Client: The target is phosphopantetheine adenylyltransferase from Alphaproteobacteria.

Target sequence: MKIGLYPGTFDPITYGHMDIISRAVKLVDKLVIGVAVNESKGPLFSVEERVEMVLQETAEFAKDAVIEAKPFNNLLIHFADQCNAHAIVRGLRAVSDFEYEFQMVAMNQKMDSSIETVFLMADPEHQAVSSRLVKEIARLDGDIDLFVPDGVSQRLYAKYGKTK

Starting minibinder: MRKEEIKEYRNGYRYTLVLPVPEKYKYIIEKLREELEKNGGTVYEIEVKKFGDTYFVIISFYSSSEEDILEDMKEIIEFYLELMEEARR

Predicted structure:
Amino acid sequence: MKIGLYPGTFDPITYGHMDIISRAVKLVDKLVIGVAVNESKGPLFSVEERVEMVLQETAEFAKDAVIEAKPFNNLLIHFADQCNAHAIVRGLRAVSDFEYEFQMVAMNQKMDSSIETVFLMADPEHQAVSSRLVKEIARLDGDIDLFVPDGVSQRLYAKYGKTK
Amino acid sequence: MRKEEIKEYRNGYRYTLVLPVPEKYKYIIEKLREELEKNGGTVYEIEVKKFGDTYFVIISFYSSSEEDILEDMKEIIEFYLELMEEARR
Repeated sequence: MKIGLYPGTFDPITYGHMDIISRAVKLVDKLVIGVAVNESKGPLFSVEERVEMVLQETAEFAKDAVIEAKPFNNLLIHFADQCNAHAIVRGLRAVSDFEYEFQMVAMNQKMDSSIETVFLMADPEHQAVSSRLVKEIARLDGDIDLFVPDGVSQRLYAKYGKTK
Repeated sequence: MRKEEIKEYRNGYRYTLVLPVPEKYKYIIEKLREELEKNGGTVYEIEVKKFGDTYFVIISFYSSSEEDILEDMKEIIEFYLELMEEARR
């Protein structure tokens, strides 16, 4: 059984993340979506909220692979071992993302060479916007429906004390 | 690339890149193959899988130098993005 790990903060999950997940599930038998706790970074949503949103929004892709969402607060490579992951999936939007991601991955490769890193290029035909920018647009009363599903949009506006 | 060449790099580095190509732009796959053949810095394998209306072009790069892999992957990513942008026009 091929097990892949897709790590991220998912604060919140976006259509960009879902694009990568929709492709990753076609390459593995099981996809573990690792939700980084990241307490020191002050995420807008609790880790429990982020895990819940991830599971809700990715249910449609479960036809292609078993999907799990699990929080983690340890080193990525150690979490990958705990999940019995064969591959760590990294999503890319642009060349600048790749250089940064490659540097981080090279460090993990030196720690455990038994786990492969797979870079998935985002679909250039779909406009992907980072969670950080989505949050900024929502805070400024912008429309975010193009970037996140309705369930996520409602939760995000609620965090800023707004209604749609 | 031949299996003998890949076996020679077994103690080196391996990284995999997956590029989605819509069926309507299938010609991009051959352009990617041609671009990879120009590169001499790494050994590579290429596999193409179709899922629905999208091809996954799966490229594995092998080298004793991570820096060579970084450069070759960067070049193919740049070329792919340029082709996709041109295709959308």

Consultant: Every structure and binding verdict here is a prediction from a modelled interface, not a measurement.

Client: In the first trial, is the binder's Leu17→Val/Phe56→Tyr/Leu81→Trp/Met84→Phe neutral for binding?

Consultant: No, it's predicted to be detrimental, so the starting design remains the reference, the best so far, on which each trial builds. Trp81, on the binder's third helix, adds target Val95 and Pro124 to its Met121 contact, but binder Lys74 loses Val95 and binder Arg88 loses target Glu125. The larger ring may disturb its neighbours, though no mutation is isolated.

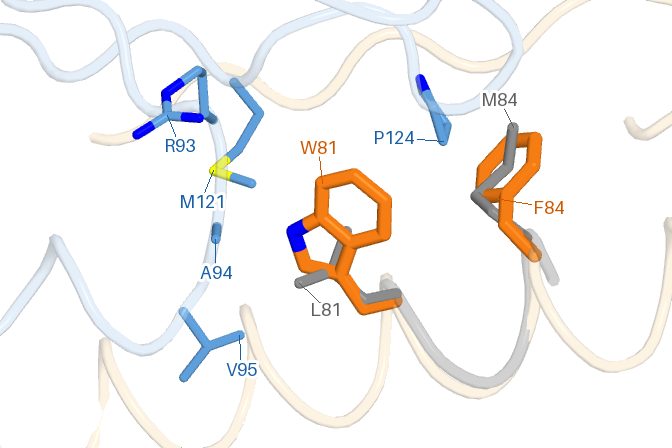
Leu81→Trp/Met84→Phe near target Val95, Met121 and Pro124, with old side chains gray, new ones orange and target residues blue. These views use one predicted model apiece and draw its polar contacts as dashes; the text follows the consensus of the predictions, so the two can differ.

Client: What verdict would you give Thr16→Ile?

Consultant: Favourable; predicted binding goes up, and this becomes the reference. This first-strand position keeps its backbone hydrogen bonds to target Thr117 and Phe119 but gives up a hydrogen bond to Glu116. Isoleucine suits a strand and is probably a better nonpolar partner for target Val118.

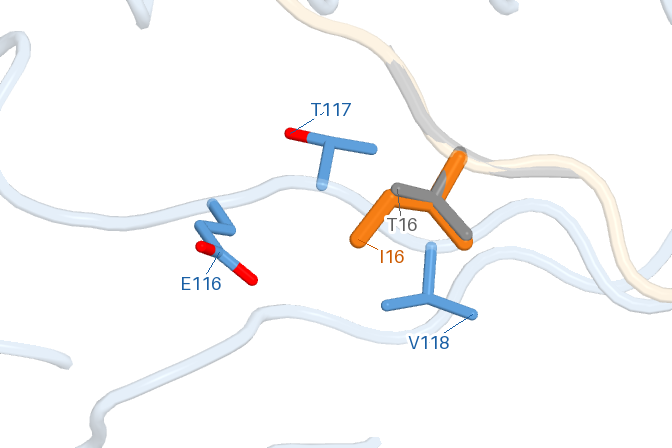
Thr16→Ile beside target Glu116, Thr117 and Val118.

Client: After Leu19→Trp, does the binder bind more or less avidly?

Consultant: Less avidly, the prediction suggests, so Leu19 stays. Leucine on the first strand rests against target Met121, whereas tryptophan only grazes it. Binder Leu17 picks up contact with Met121, apparently without compensating.

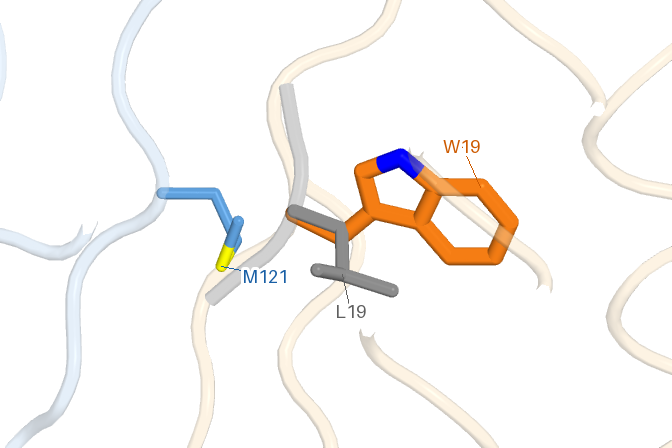
Leu19→Trp beside target Met121.

Client: Is Leu17→Ile/Ile58→Leu/Glu66→Asp/Lys74→Arg a neutral change?

Consultant: Yes, about neutral in the model, and the reference stands. The binder sits differently, however. Position 74 trades its salt bridge with target Glu99 for one with Asp29, Asp66 loses target Phe102, and Ile17 and Leu58 meet target Leu120 and Phe98 respectively. Gains and losses may cancel.

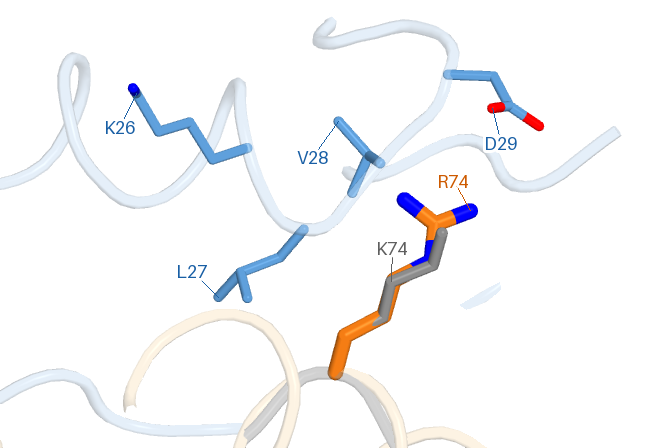
Lys74→Arg near target Leu27 and Asp29, with the old binder laid onto the new pose.

Client: How would you judge Leu17→Trp?

Consultant: Very unfavourable; predicted binding falls sharply, so Leu17 stays. On the first strand, leucine only brushes target Leu92, Phe119 and Met121. Tryptophan lies against target Leu27, Val118, Phe119 and Leu120, but with the binder repositioned, suggesting that the original arrangement cannot accommodate it.

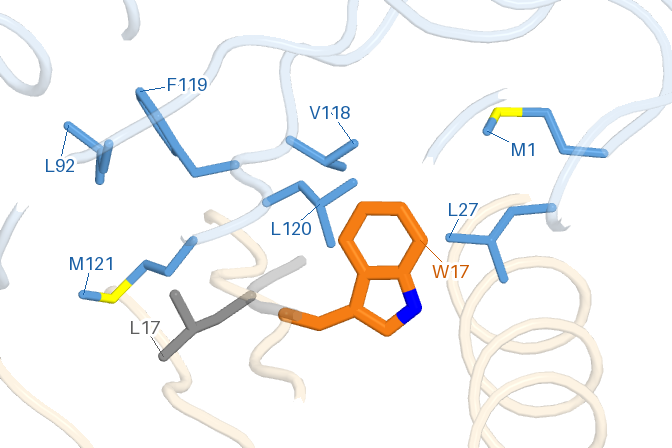
Leu17→Trp among target Leu27, Val118, Phe119 and Leu120.

Client: With Tyr15→Trp/Phe51→Asp/Lys74→Asn/Ile77→Phe, is binding more or less avid?

Consultant: Far less avid, by prediction, and the set is dropped. In the reference, Tyr15 contacts target Phe102, Val105 and Gln109, Phe51 meets target Lys26, Lys74 pairs with target Glu99, and Ile77 touches target Phe98 and Met121. The variant cannot be placed reliably, so which loss matters is unknown.

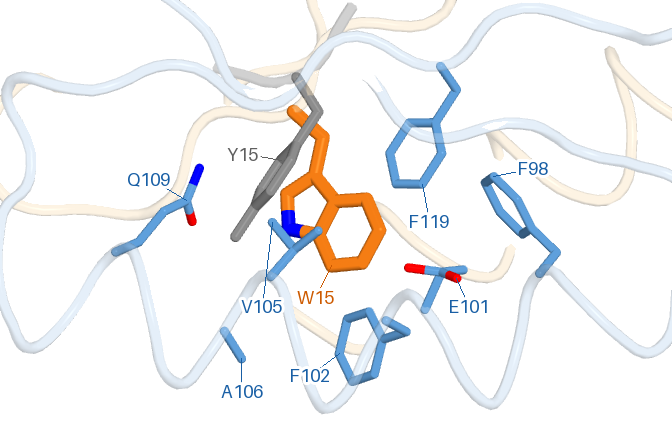
Tyr15→Trp near target Phe102, Val105 and Gln109.

Client: Is Phe51→Gln/Phe56→Tyr/Leu70→Trp/Ile77→Leu neutral for binding?

Consultant: No, it's predicted to be severely detrimental, and the reference holds. All four positions keep their partners, with Trp70 adding target Glu99 and Leu77 adding target Val95. Yet binder Ile69, Lys74 and Met84 lose packing against target Phe102, Glu99 and Pro124 respectively. The third helix may sit less well, though no single mutation can be blamed.

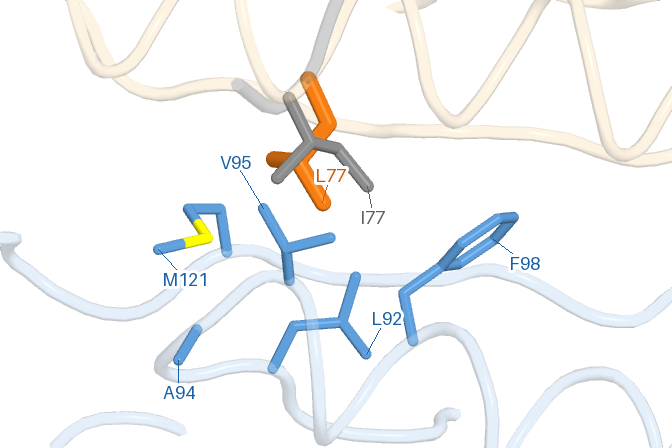
Ile77→Leu near target Val95, Phe98 and Met121.

Client: What is your verdict on Phe51→Glu?

Consultant: Unfavourable; computed binding goes down, so Phe51 stays. Either side chain on the second strand lies against target Lys26, and binder Lys49 gains a hydrogen bond to that residue's backbone. An acid beside a lysine sounds attractive, and the contacts don't explain the decline.

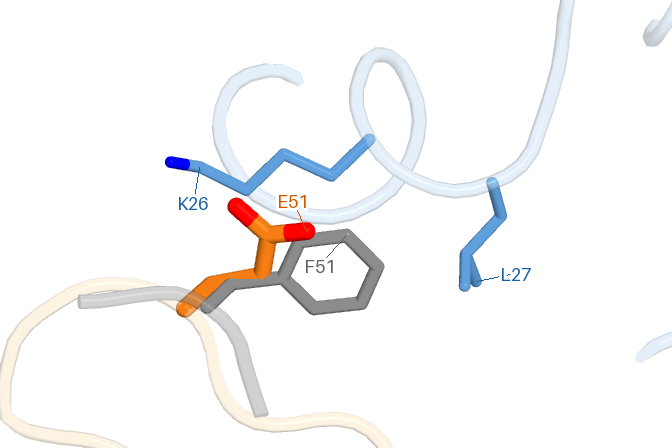
Phe51→Glu beside target Lys26 and Leu27.

Client: After Phe56→Gln/Ile77→His/Glu78→Gln/Arg88→Ala, does it bind more or less avidly?

Consultant: Far less avidly, the model suggests, so none is kept. No dependable pose emerges. Phe56, on the third strand, normally covers target Arg23, Lys26 and Leu27, while Ile77 meets target Phe98 and Met121. Making both more polar plausibly weakens that packing, although the other mutations may contribute.

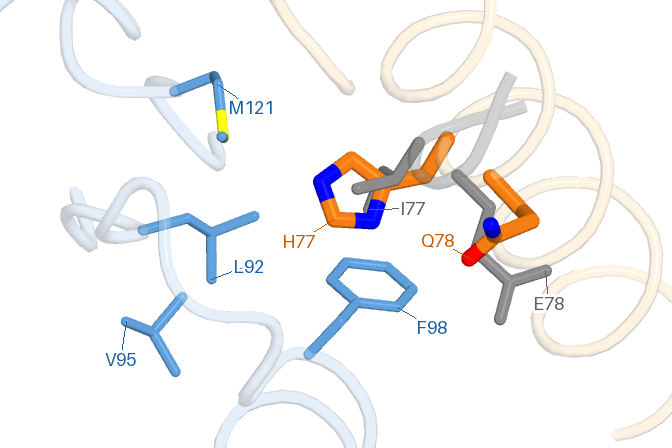
Ile77→His/Glu78→Gln near target Val95, Phe98 and Met121.

Client: Is Phe51→Lys neutral as far as binding goes?

Consultant: Yes, predicted binding is about level, and the reference is unchanged. Lysine still lies against target Lys26, presumably through its hydrocarbon stem. The ring therefore seems dispensable, and simple charge pairing explains neither this result nor the glutamate's.

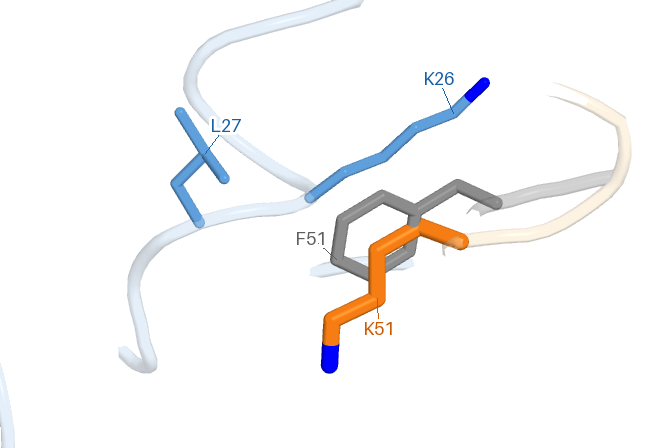
Phe51→Lys beside target Lys26 and Leu27.

Client: What verdict does Glu66→Gln get?

Consultant: Favourable; modelled binding rises, and Gln66 joins Ile16 in the reference. This third-helix position keeps target Phe102 and now also touches Ala106, hydrogen bonding to its backbone. An amide can donate a hydrogen bond where a carboxylate cannot, which may explain the gain.

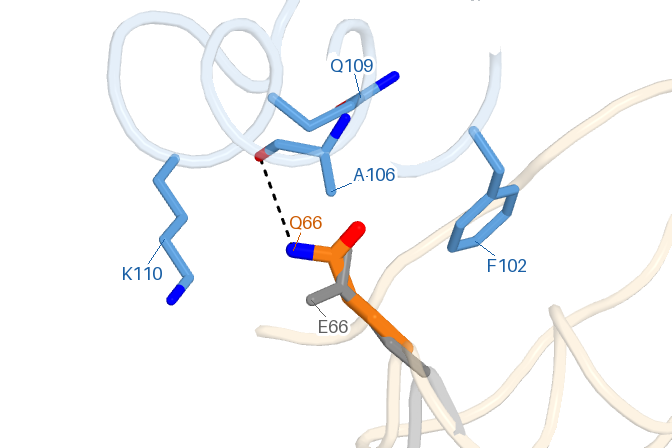
Glu66→Gln near target Phe102 and Ala106.

Client: Does Arg14→Asn make binding more or less avid?

Consultant: Much less avid, by prediction, so Arg14 stays. The arginine reaches from the first strand to form a salt bridge with target Glu116, whereas the variant has no trustworthy placement. Short, uncharged asparagine probably removes an important anchor.

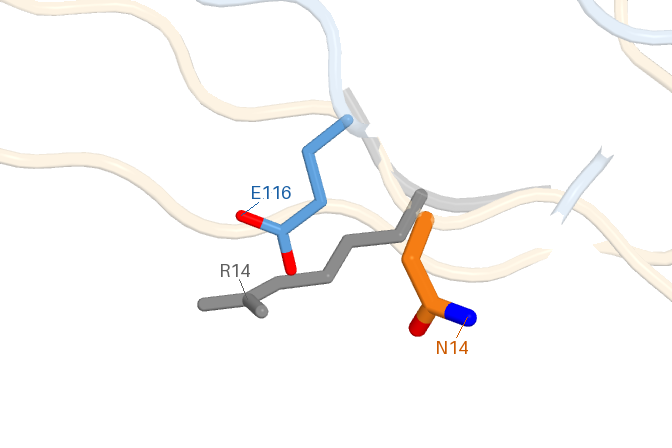
Arg14→Asn beside target Glu116, with the variant laid onto the earlier design's pose.

Client: Is Leu17→Tyr a neutral change?

Consultant: No, it's predicted to be strongly detrimental and is discarded. Leucine skims target Leu92 and Phe119, while tyrosine presses on Phe98 and Phe119, and binder Tyr15 loses target Thr117. As with tryptophan, a large ring here seems to add local contact at the expense of overall fit.

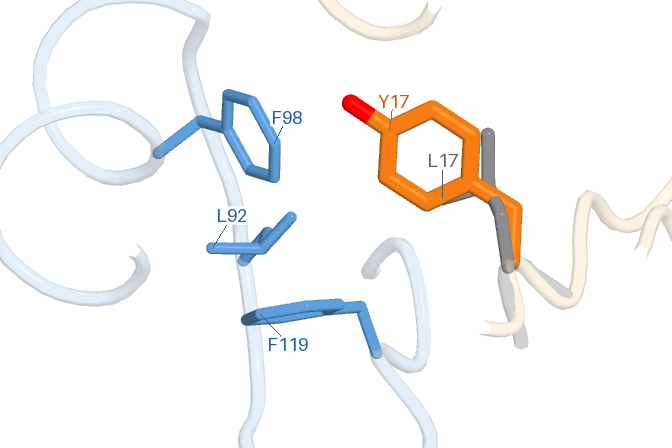
Leu17→Tyr among target Leu92, Phe98 and Phe119.

Client: How would you rate Tyr13→Glu/Ile16→Asn/Phe56→Tyr/Arg88→Asn?

Consultant: Very unfavourable; expected binding drops steeply, and the reference stands. Beforehand, Tyr13, Ile16 and Arg88 touch target Gln109, Val118 and Glu125 respectively; afterwards, the pose is too uncertain to read. Asparagine suits strands and nonpolar neighbours less well than isoleucine, but position 16 is only one possible cause.

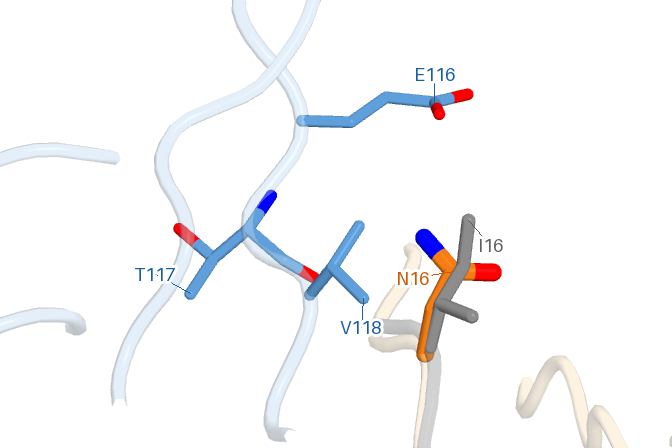
Ile16→Asn near target Glu116, Thr117 and Val118, with the variant laid onto the earlier design's pose.

Client: After Lys38→Glu/Thr54→Glu/Leu70→Ala/Glu78→Lys, does it bind more or less avidly?

Consultant: More avidly, according to the prediction, and all four enter the reference. On the third strand, Thr54 hardly reaches target Arg23, whereas Glu54 forms a salt bridge with it. Ala70 retains target Phe98 and Phe102, Lys78 retains target Val95, and position 38, on the second helix, has no lasting target contact either way. The bridge is a plausible contributor, but it isn't tested alone.

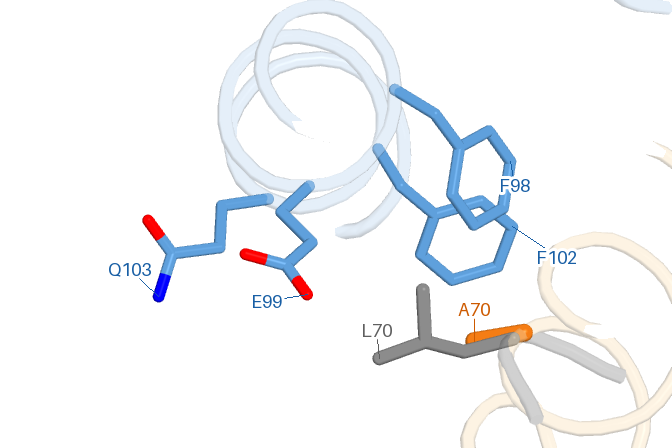
Leu70→Ala near target Phe98 and Phe102.

Client: Is Lys78→Arg neutral for binding?

Consultant: Yes, essentially neutral in the model, so Lys78 stays. Arginine keeps the positive charge on the third helix but makes only glancing contact with target Val95, suggesting that this contact matters little.

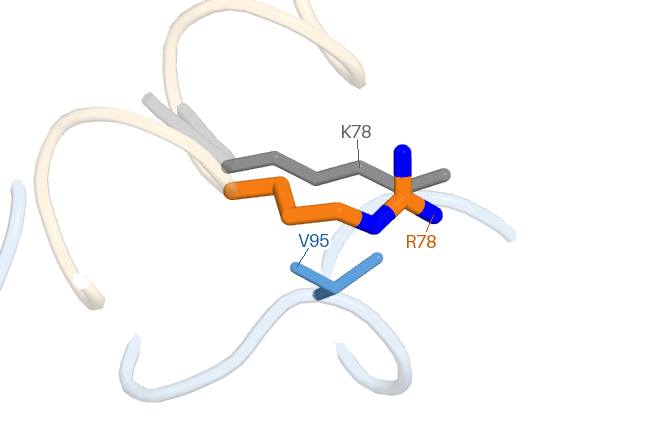
Lys78→Arg beside target Val95.

Client: Which design is best overall?

Consultant: The one carrying Thr16→Ile/Lys38→Glu/Thr54→Glu/Glu66→Gln/Leu70→Ala/Glu78→Lys. It is predicted to bind far better than the start, with a confidently modelled interface.

Final sequence: MRKEEIKEYRNGYRYILVLPVPEKYKYIIEKLREELEENGGTVYEIEVKKFGDEYFVIISFYSSSQEDIAEDMKEIIKFYLELMEEARR

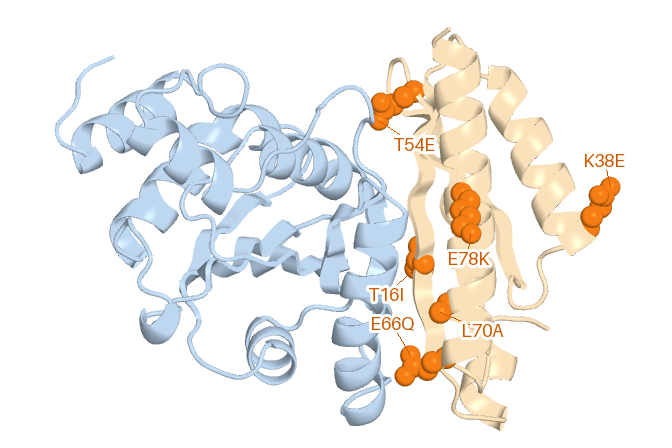
The final complex, with the target pale blue, the binder pale orange and side chains that differ from the start as orange spheres.

Client: What does this target want from a binder?

Consultant: The predictions favour a strand that pairs with target Thr117, Phe119 and Met121 through the backbone of binder positions 16 and 18. Along it, they favour arginine at 14 for target Glu116, nonpolar isoleucine at 16 for target Val118, and leucine over large rings at 17 and 19.

Beside that strand, binder Tyr15, Ile69, Met73 and Ile77 cover the target's nonpolar patch around Phe98, Phe102 and Met121, while binder Phe56 covers target Arg23, Lys26 and Leu27, though none is tested singly. Glutamine is favoured at 66, facing target Ala106. An acid at 54, facing target Arg23, and alanine at 70 have support only as part of a group.

The predictions argue against bulky aromatics at binder positions 17 and 19, asparagine at 14 and glutamate at 51, and less certainly against polar replacements at 16, 56 and 77. Extra contacts seem to be a poor trade when they unsettle the rest of the interface.